A phenylalanine sits in a loop between a valine and a glycine, offering a greasy ring to any binder that can reach it. It belongs to our target, the phage exclusion lipoprotein Cor from Erwinia rhapontici.

Here is the target: MEILRKSLLILVVVSSASCVTNTPPICHNTAHLSRGDYDIPIFDIRQGVNDKEYRSGSVFGYEWVKRGSFTYTGECDKLAYKVTQ

And here is our starting nanobody: QVQLQESGGGLVQAGGSLRLSCAASGNISGILVMGWYRQAPGKEREFVASITLGGRPYYADSVKGRFTISRDNAKNTVYLQMNSLKPEDTAVYYCAVDRLDRDRSREIPEYWGQGTQVTVSS

Folding the sequences together gives this model.
Amino acid sequence: MEILRKSLLILVVVSSASCVTNTPPICHNTAHLSRGDYDIPIFDIRQGVNDKEYRSGSVFGYEWVKRGSFTYTGECDKLAYKVTQ
Amino acid sequence: QVQLQESGGGLVQAGGSLRLSCAASGNISGILVMGWYRQAPGKEREFVASITLGGRPYYADSVKGRFTISRDNAKNTVYLQMNSLKPEDTAVYYCAVDRLDRDRSREIPEYWGQGTQVTVSS
């Protein structure tokens, strides 16, 4: 049991170099802003007070944003409802 | 409220290069689009370049291949590298921002810097 866990930790350490600093988005939403529609990368999903919230990339980092702030959430909603319902 | 401070403008000869900077402060966590616009004397303000989250850039056709927009998250700053400058690039350059919870019916960004002059001599 412990030998298998140590072996799995070795495999995790080998793969950790690929996921350390550049986690890919899990899905994309669309937001309509002053110059039209923008493709918004989403990195996580949580249950908010009234609806789902998406961890959206921003110019300078990440921000939890209410689902209703996006104009299209079809791709990310498939993941959100699969996970929580 | 977002405050934007441009810098890096100046006088340069045609064919030269300049790098503009726009430092953002205040309520910056919701900024989804940050970009550059320019206004030449007697002309309307026009789009130059923008950067979105994840670093995806967009360019006006007139600057593609010559200008590069980039960001430095540690400094909350967006840069516009302007290469192969032409006299037609002479304008006041403005930094501008969109936040996600903004009124989507507007055709122009809500927050603007004061502008920095770029002059390209022949």

All structures and binding effects here are computed estimates that experiments would have to confirm. Numbering runs sequentially along each chain, with no antibody scheme. Mutations are always in the nanobody, and each mutant is made from, and compared with, the best design so far.

We begin with G30N/L53F/P109F, one mutation in each CDR. The starting design has no reliable placement on Cor, so the old residues have no known partners. The calculation disfavors this mutant. It too lacks a settled position, leaving no contacts to explain why.

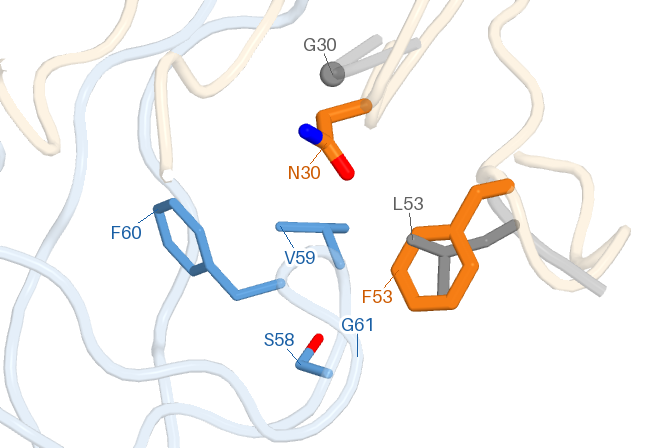
L53F and G30N near Cor's Ser58 to Gly61, with the old binder overlaid on the new pose; close-ups show old side chains gray, new ones orange and target residues blue. Throughout, dashed lines are the polar contacts of just the one model drawn; the description keeps to bonds found in a majority of the models.

Again from the unplaced starting design, we try L53F/R102E. The modelled interaction gets much stronger, and this becomes the best design so far. Phe53, in CDR2, nestles against Cor's Pro41, Phe43, Gly57, Ser58 and Tyr62. Glu102, in CDR3, makes a salt bridge to Cor's Lys66, and its backbone hydrogen-bonds to Cor's Ser69. A ring among rings and an acid beside a lysine both make sense, but we cannot yet divide the credit.

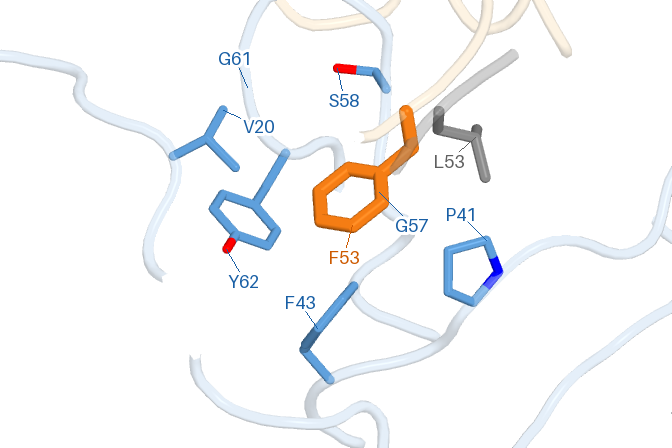
L53F beside Cor's Pro41, Phe43 and Tyr62.

E102S/P109H replaces that glutamate and a CDR3 proline resting on Cor's Ser34. This mutant is predicted to bind more weakly. Neither new residue holds a steady contact, and despite fresh packing elsewhere, the nanobody's Leu100 leaves Cor's Ala31 and Phe70, while its Arg99 loses a salt bridge to Cor's Glu63. CDR3 seems to have shifted.

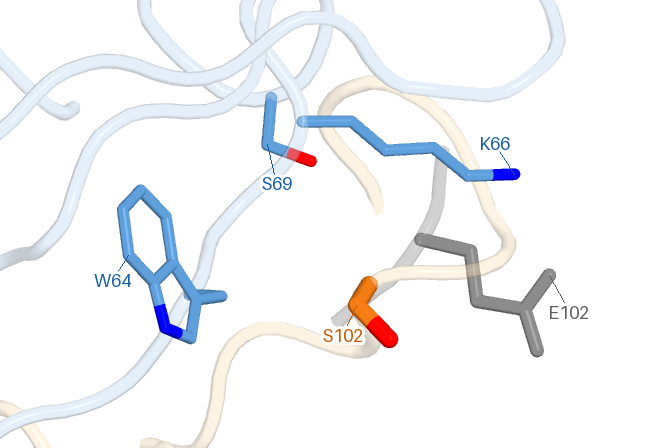
E102S with Cor's Trp64, Lys66 and Ser69.

E110D shortens a CDR3 acid that has no lasting contact with Cor. The change is predicted to be helpful, and we keep it. Asp110 finds no partner either, and the Glu102 salt bridge actually disappears. The contacts don't explain the gain, though they suggest that this bridge is dispensable.

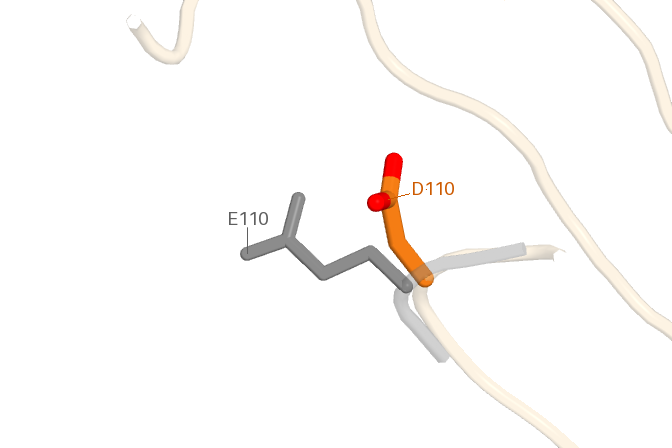
E110D, with no target residue close enough to draw.

Now F53L restores leucine where the ring meets Cor's Pro41, Phe43 and Tyr62. Predicted binding is much weaker, and no dependable pose remains. This single mutation isolates the value of Phe53: leucine is hydrophobic too, but probably lacks the broad, flat face this patch suits.

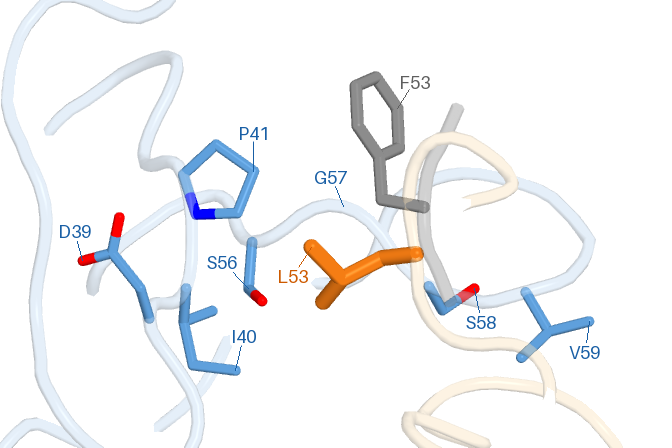
F53L near Cor's Pro41, Gly57 and Ser58.

S50A/I51T/F53I changes the same ring, along with Ser50 and Ile51, which graze Cor's Tyr38 and Val59 respectively. The calculation strongly disfavors it. Ala50 now packs on Tyr38 and Thr51 still grazes Val59, but Ile53, while touching Tyr62, misses Pro41 and Phe43. CDR1 loses contacts too, including the hydrogen bond from the backbone of its Ser29 to Cor's Ser58. The missing ring is a plausible cause.

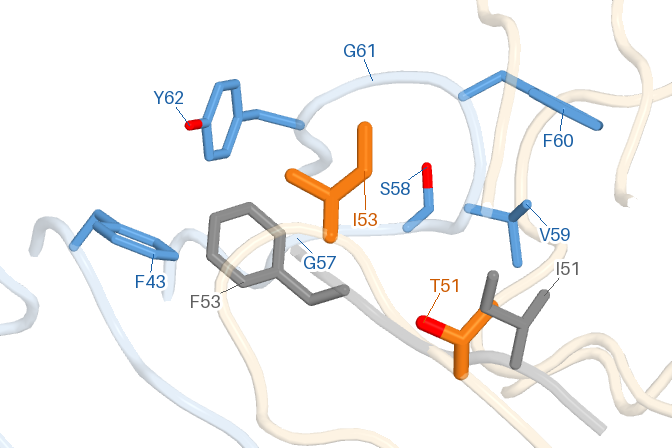
F53I and I51T with Cor's Phe43, Val59 and Tyr62.

Consider S29T/L100G/D101T. Ser29 hydrogen-bonds to Cor's Ser58 and Glu63, Leu100 lies against Cor's Ala31, Leu33, Val65, Ser69 and Phe70, and Asp101 has no steady partner. The modelled interaction gets far weaker, with no trustworthy pose. Glycine would leave that largely hydrophobic patch uncovered, although the other mutations may share the blame.

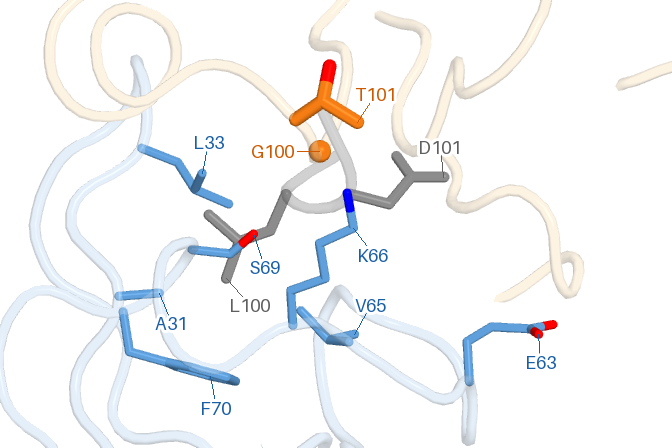
L100G and D101T with Cor's Ala31, Val65 and Phe70.

P109T changes only the proline on Cor's Ser34. This is predicted to be very harmful. Thr109 makes no steady contact, and although the nanobody's Asp98 gains a salt bridge to Cor's Arg35, Ser29 loses Cor's Ser58 and Leu100 loses Cor's Ala31. Proline's rigidity may hold CDR3 in a useful shape.

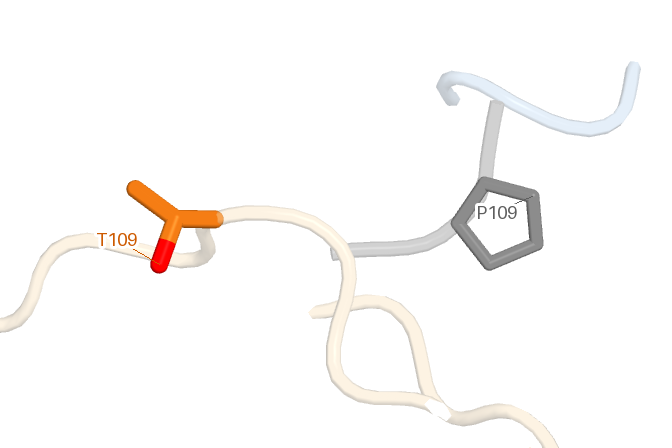
P109T, with the old binder overlaid on the new pose and no target residue close enough to draw.

With F53R, arginine replaces the ring lying against Cor's Pro41, Phe43 and Tyr62. The mutant is predicted to bind much more weakly, and cannot be placed reliably. A flexible, charged side chain is presumably a poor match for this uncharged patch.

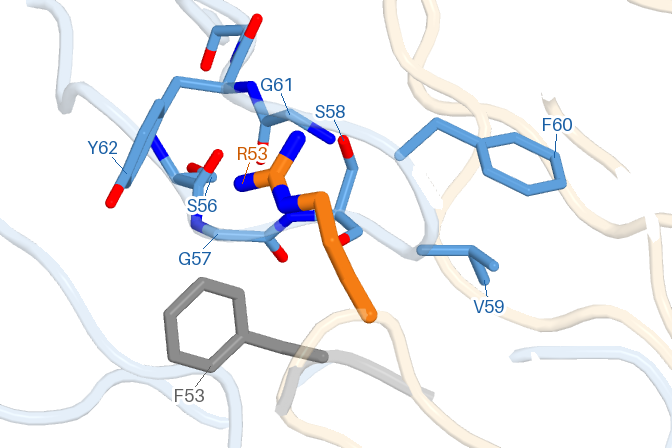
F53R, overlaid on the earlier pose, near Cor's Gly57, Ser58 and Tyr62.

I31L/S50T brings us to the loop carrying our opening phenylalanine, Phe60. Ile31, in CDR1, packs on Cor's Val59 and Phe60 and shares a backbone hydrogen bond with Val59; Ser50 brushes Cor's Tyr38. The pair is strongly disfavored by the calculation. Thr50 behaves much like serine, while Leu31 keeps the hydrogen bond but loses the packing. Other nanobody residues meet that loop, yet Ser29 lets go of Cor's Ser58, suggesting a displaced CDR1.

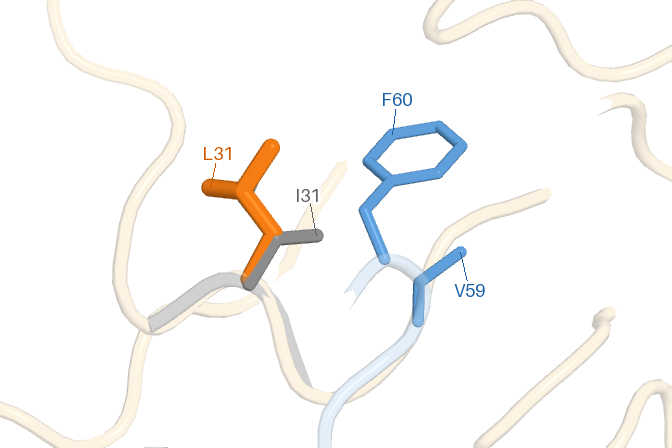
I31L beside Cor's Val59 and Phe60.

In I28V/L32F/R106K, the outgoing Ile28 skims Cor's Phe60, Leu32 touches Cor's Leu33 and Ser58, and Arg106 rests on that same Leu33. This mutant is predicted to bind more tightly, so all its mutations carry forward. Val28 and Lys106 keep their predecessors' contacts, but Phe32 spreads across Cor's Ile40, Ser56, Gly57, Ser58, Glu63 and Val65, and the Glu102 salt bridge returns. Better filling by the ring is the likeliest explanation, though it isn't tested alone.

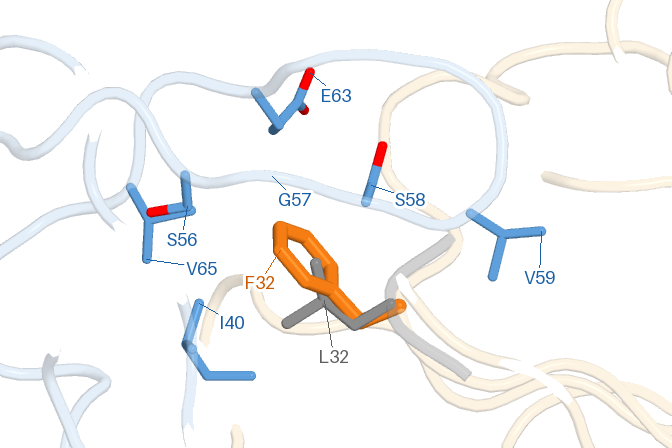
L32F with Cor's Ile40, Ser56 to Val59, Glu63 and Val65.

Next is T52V/I108T, where Thr52 packs on Cor's Tyr38 and Ile108 just reaches Cor's Ser34. The modelled interaction weakens sharply. Thr108 still only brushes Ser34, and Val52 adds contacts with Cor's Ile40 and Pro41. But neighboring Phe53 comes off Pro41 and Phe43, and Ser29 loses Cor's Ser58. The extra packing may come at the ring's expense.

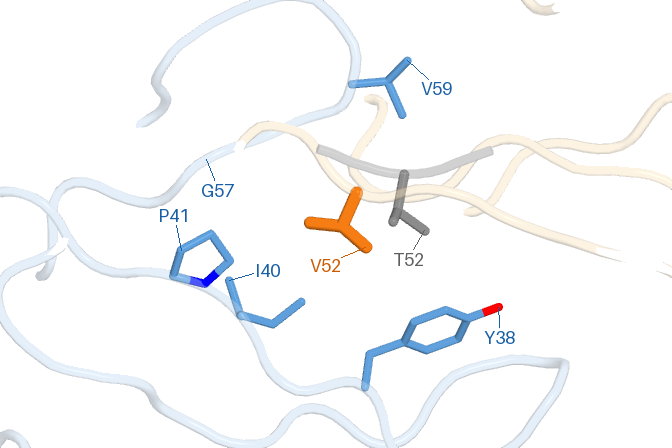
T52V with Cor's Tyr38, Ile40 and Pro41.

S29Y/P109Y puts tyrosines in place of the serine bonded to Cor's Ser58 and Glu63 and the proline on Cor's Ser34. The calculation comes down heavily against it, and gives no settled pose. Crowding at position 29 or a loosened CDR3 could each be responsible.

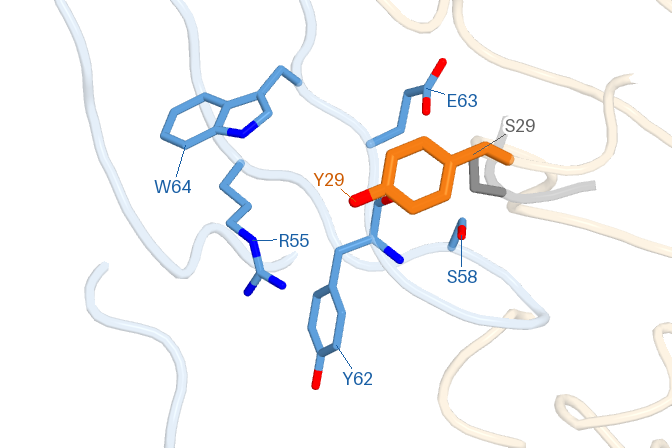
S29Y, overlaid on the earlier pose, near Cor's Ser58, Tyr62 and Glu63.

F53V/L100S alters both the ring against Cor's Phe43 and Tyr62 and the leucine against Cor's Val65 and Phe70. Predicted binding becomes far weaker, and the placement is uncertain. Smaller side chains probably leave both hydrophobic patches poorly covered.

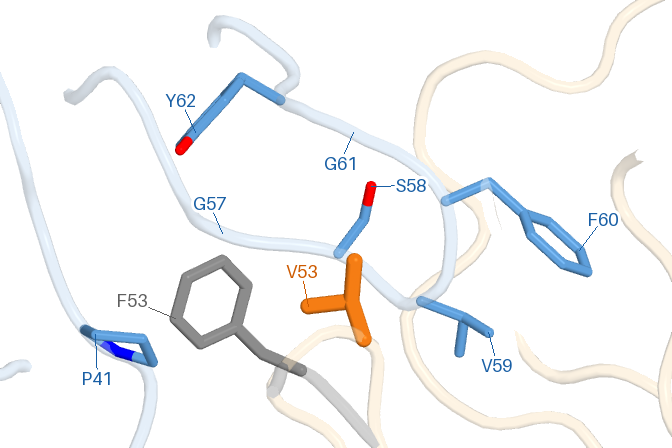
F53V, overlaid on the earlier pose, near Cor's Pro41, Gly57 and Tyr62.

Then we have F32N/F53H/E107D. The two phenylalanines both lie against Cor's Gly57 and Ser58, while Glu107 grazes Cor's Ser34. The combination is predicted to be very harmful, and no convincing pose emerges. Asparagine and histidine are smaller and more polar, so lost hydrophobic packing is a reasonable guess, without singling out either.

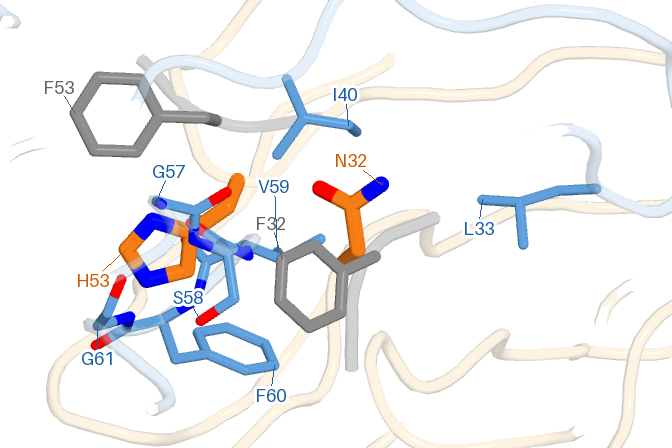
F32N and F53H, overlaid on the earlier pose, near Cor's Ile40, Gly57 and Ser58.

R104L replaces a CDR3 arginine that hydrogen-bonds to the backbone of Cor's Gly68 and packs on Ser69, both in a helix. The modelled interaction gets much weaker. Leu104 keeps the packing, but its side chain cannot donate a hydrogen bond, which likely explains the loss.

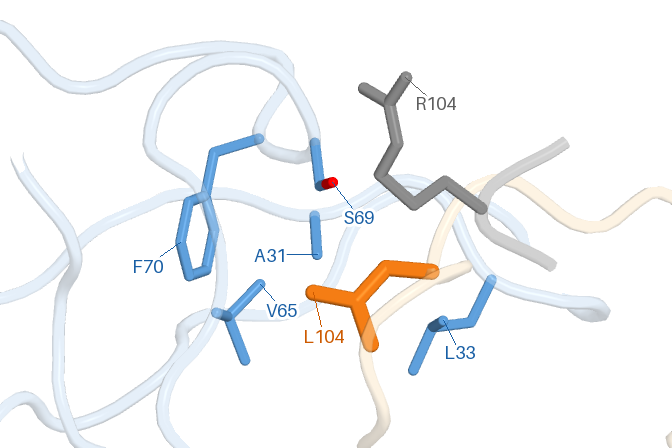
R104L near Cor's Val65, Ser69 and Phe70, with the old binder overlaid on the new pose.

I31L, now alone, swaps the isoleucine on Cor's Val59 and Phe60 for its isomer. It is strongly disfavored by the calculation. Leu31 keeps both the packing and the backbone bond this time, and Met34 of the nanobody gains Val59, but Ser29 loses its bonds to Cor's Ser58 and Glu63. Both Leu31 mutants disturb Ser29, so isoleucine's branching may help position CDR1.

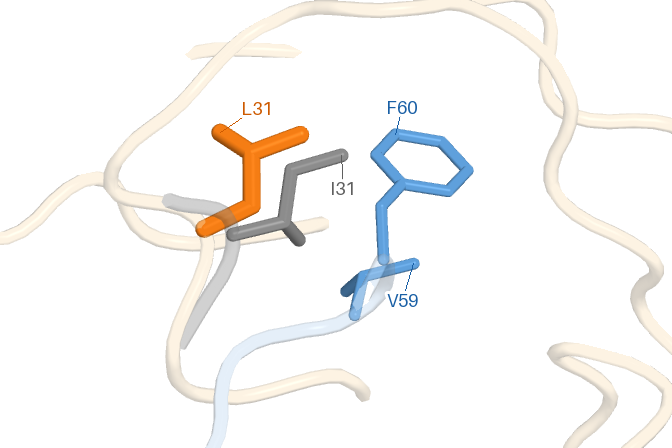
I31L with Cor's Val59 and Phe60.

R99K keeps the charge of a CDR3 arginine that only lightly touches Cor's Leu33 and Glu63. The mutant is predicted to bind far more weakly. Lys99 grazes only Leu33, the backbone of the nanobody's Gly30 bonds to Glu63, and Ser29 loses Cor's Ser58. A rearrangement around Glu63 may be involved, but these small shifts hardly explain so large an effect.

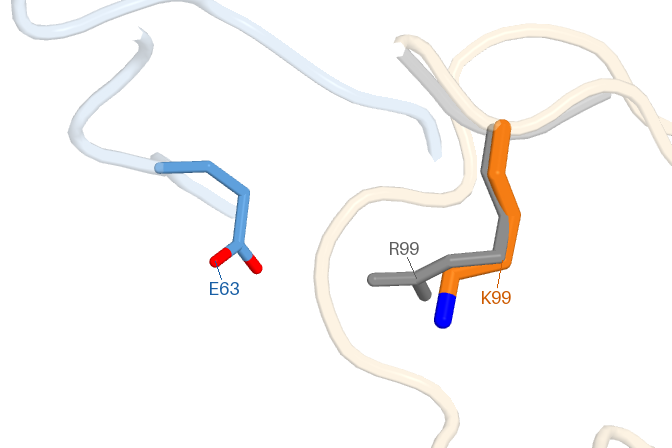
R99K beside Cor's Glu63.

The best design overall therefore carries I28V/L32F/L53F/R102E/R106K/E110D. It has a confidently modelled interface and is predicted to bind much more tightly than the starting nanobody.

Its sequence is: QVQLQESGGGLVQAGGSLRLSCAASGNVSGIFVMGWYRQAPGKEREFVASITFGGRPYYADSVKGRFTISRDNAKNTVYLQMNSLKPEDTAVYYCAVDRLDEDRSKEIPDYWGQGTQVTVSS

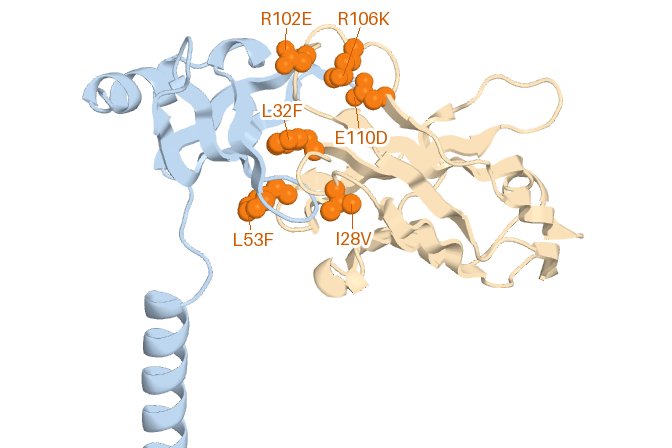
The final complex, with Cor pale blue, the nanobody pale orange and side chains that differ from the start as orange spheres.

So what does Cor want? The predictions favor a nanobody with phenylalanine at 53, against the target's Pro41, Phe43 and Tyr62. With less direct evidence, they favor another at 32, across Cor's Ile40 and Val65, and leucine at 100, against Cor's Ala31, Val65 and Phe70. Cor's Phe60 loop is held by the nanobody's Ile31 and Met34, with framework help from Arg71, Asn73 and Val78.

Around this packing, the calculations prefer a small hydrogen-bonding serine at 29, arginine at 104 for the target's helix backbone, arginine at 99, proline at 109 and aspartate at 110. The salt bridge from Glu102 appears optional. They argue against shrinking the hydrophobic anchors or making them polar, and against assuming that a conservative swap is harmless. Above all, they warn against buying new contacts at the cost of existing ones, particularly the bond from the nanobody's Ser29 to Cor's Ser58, which repeatedly vanishes in disfavored mutants.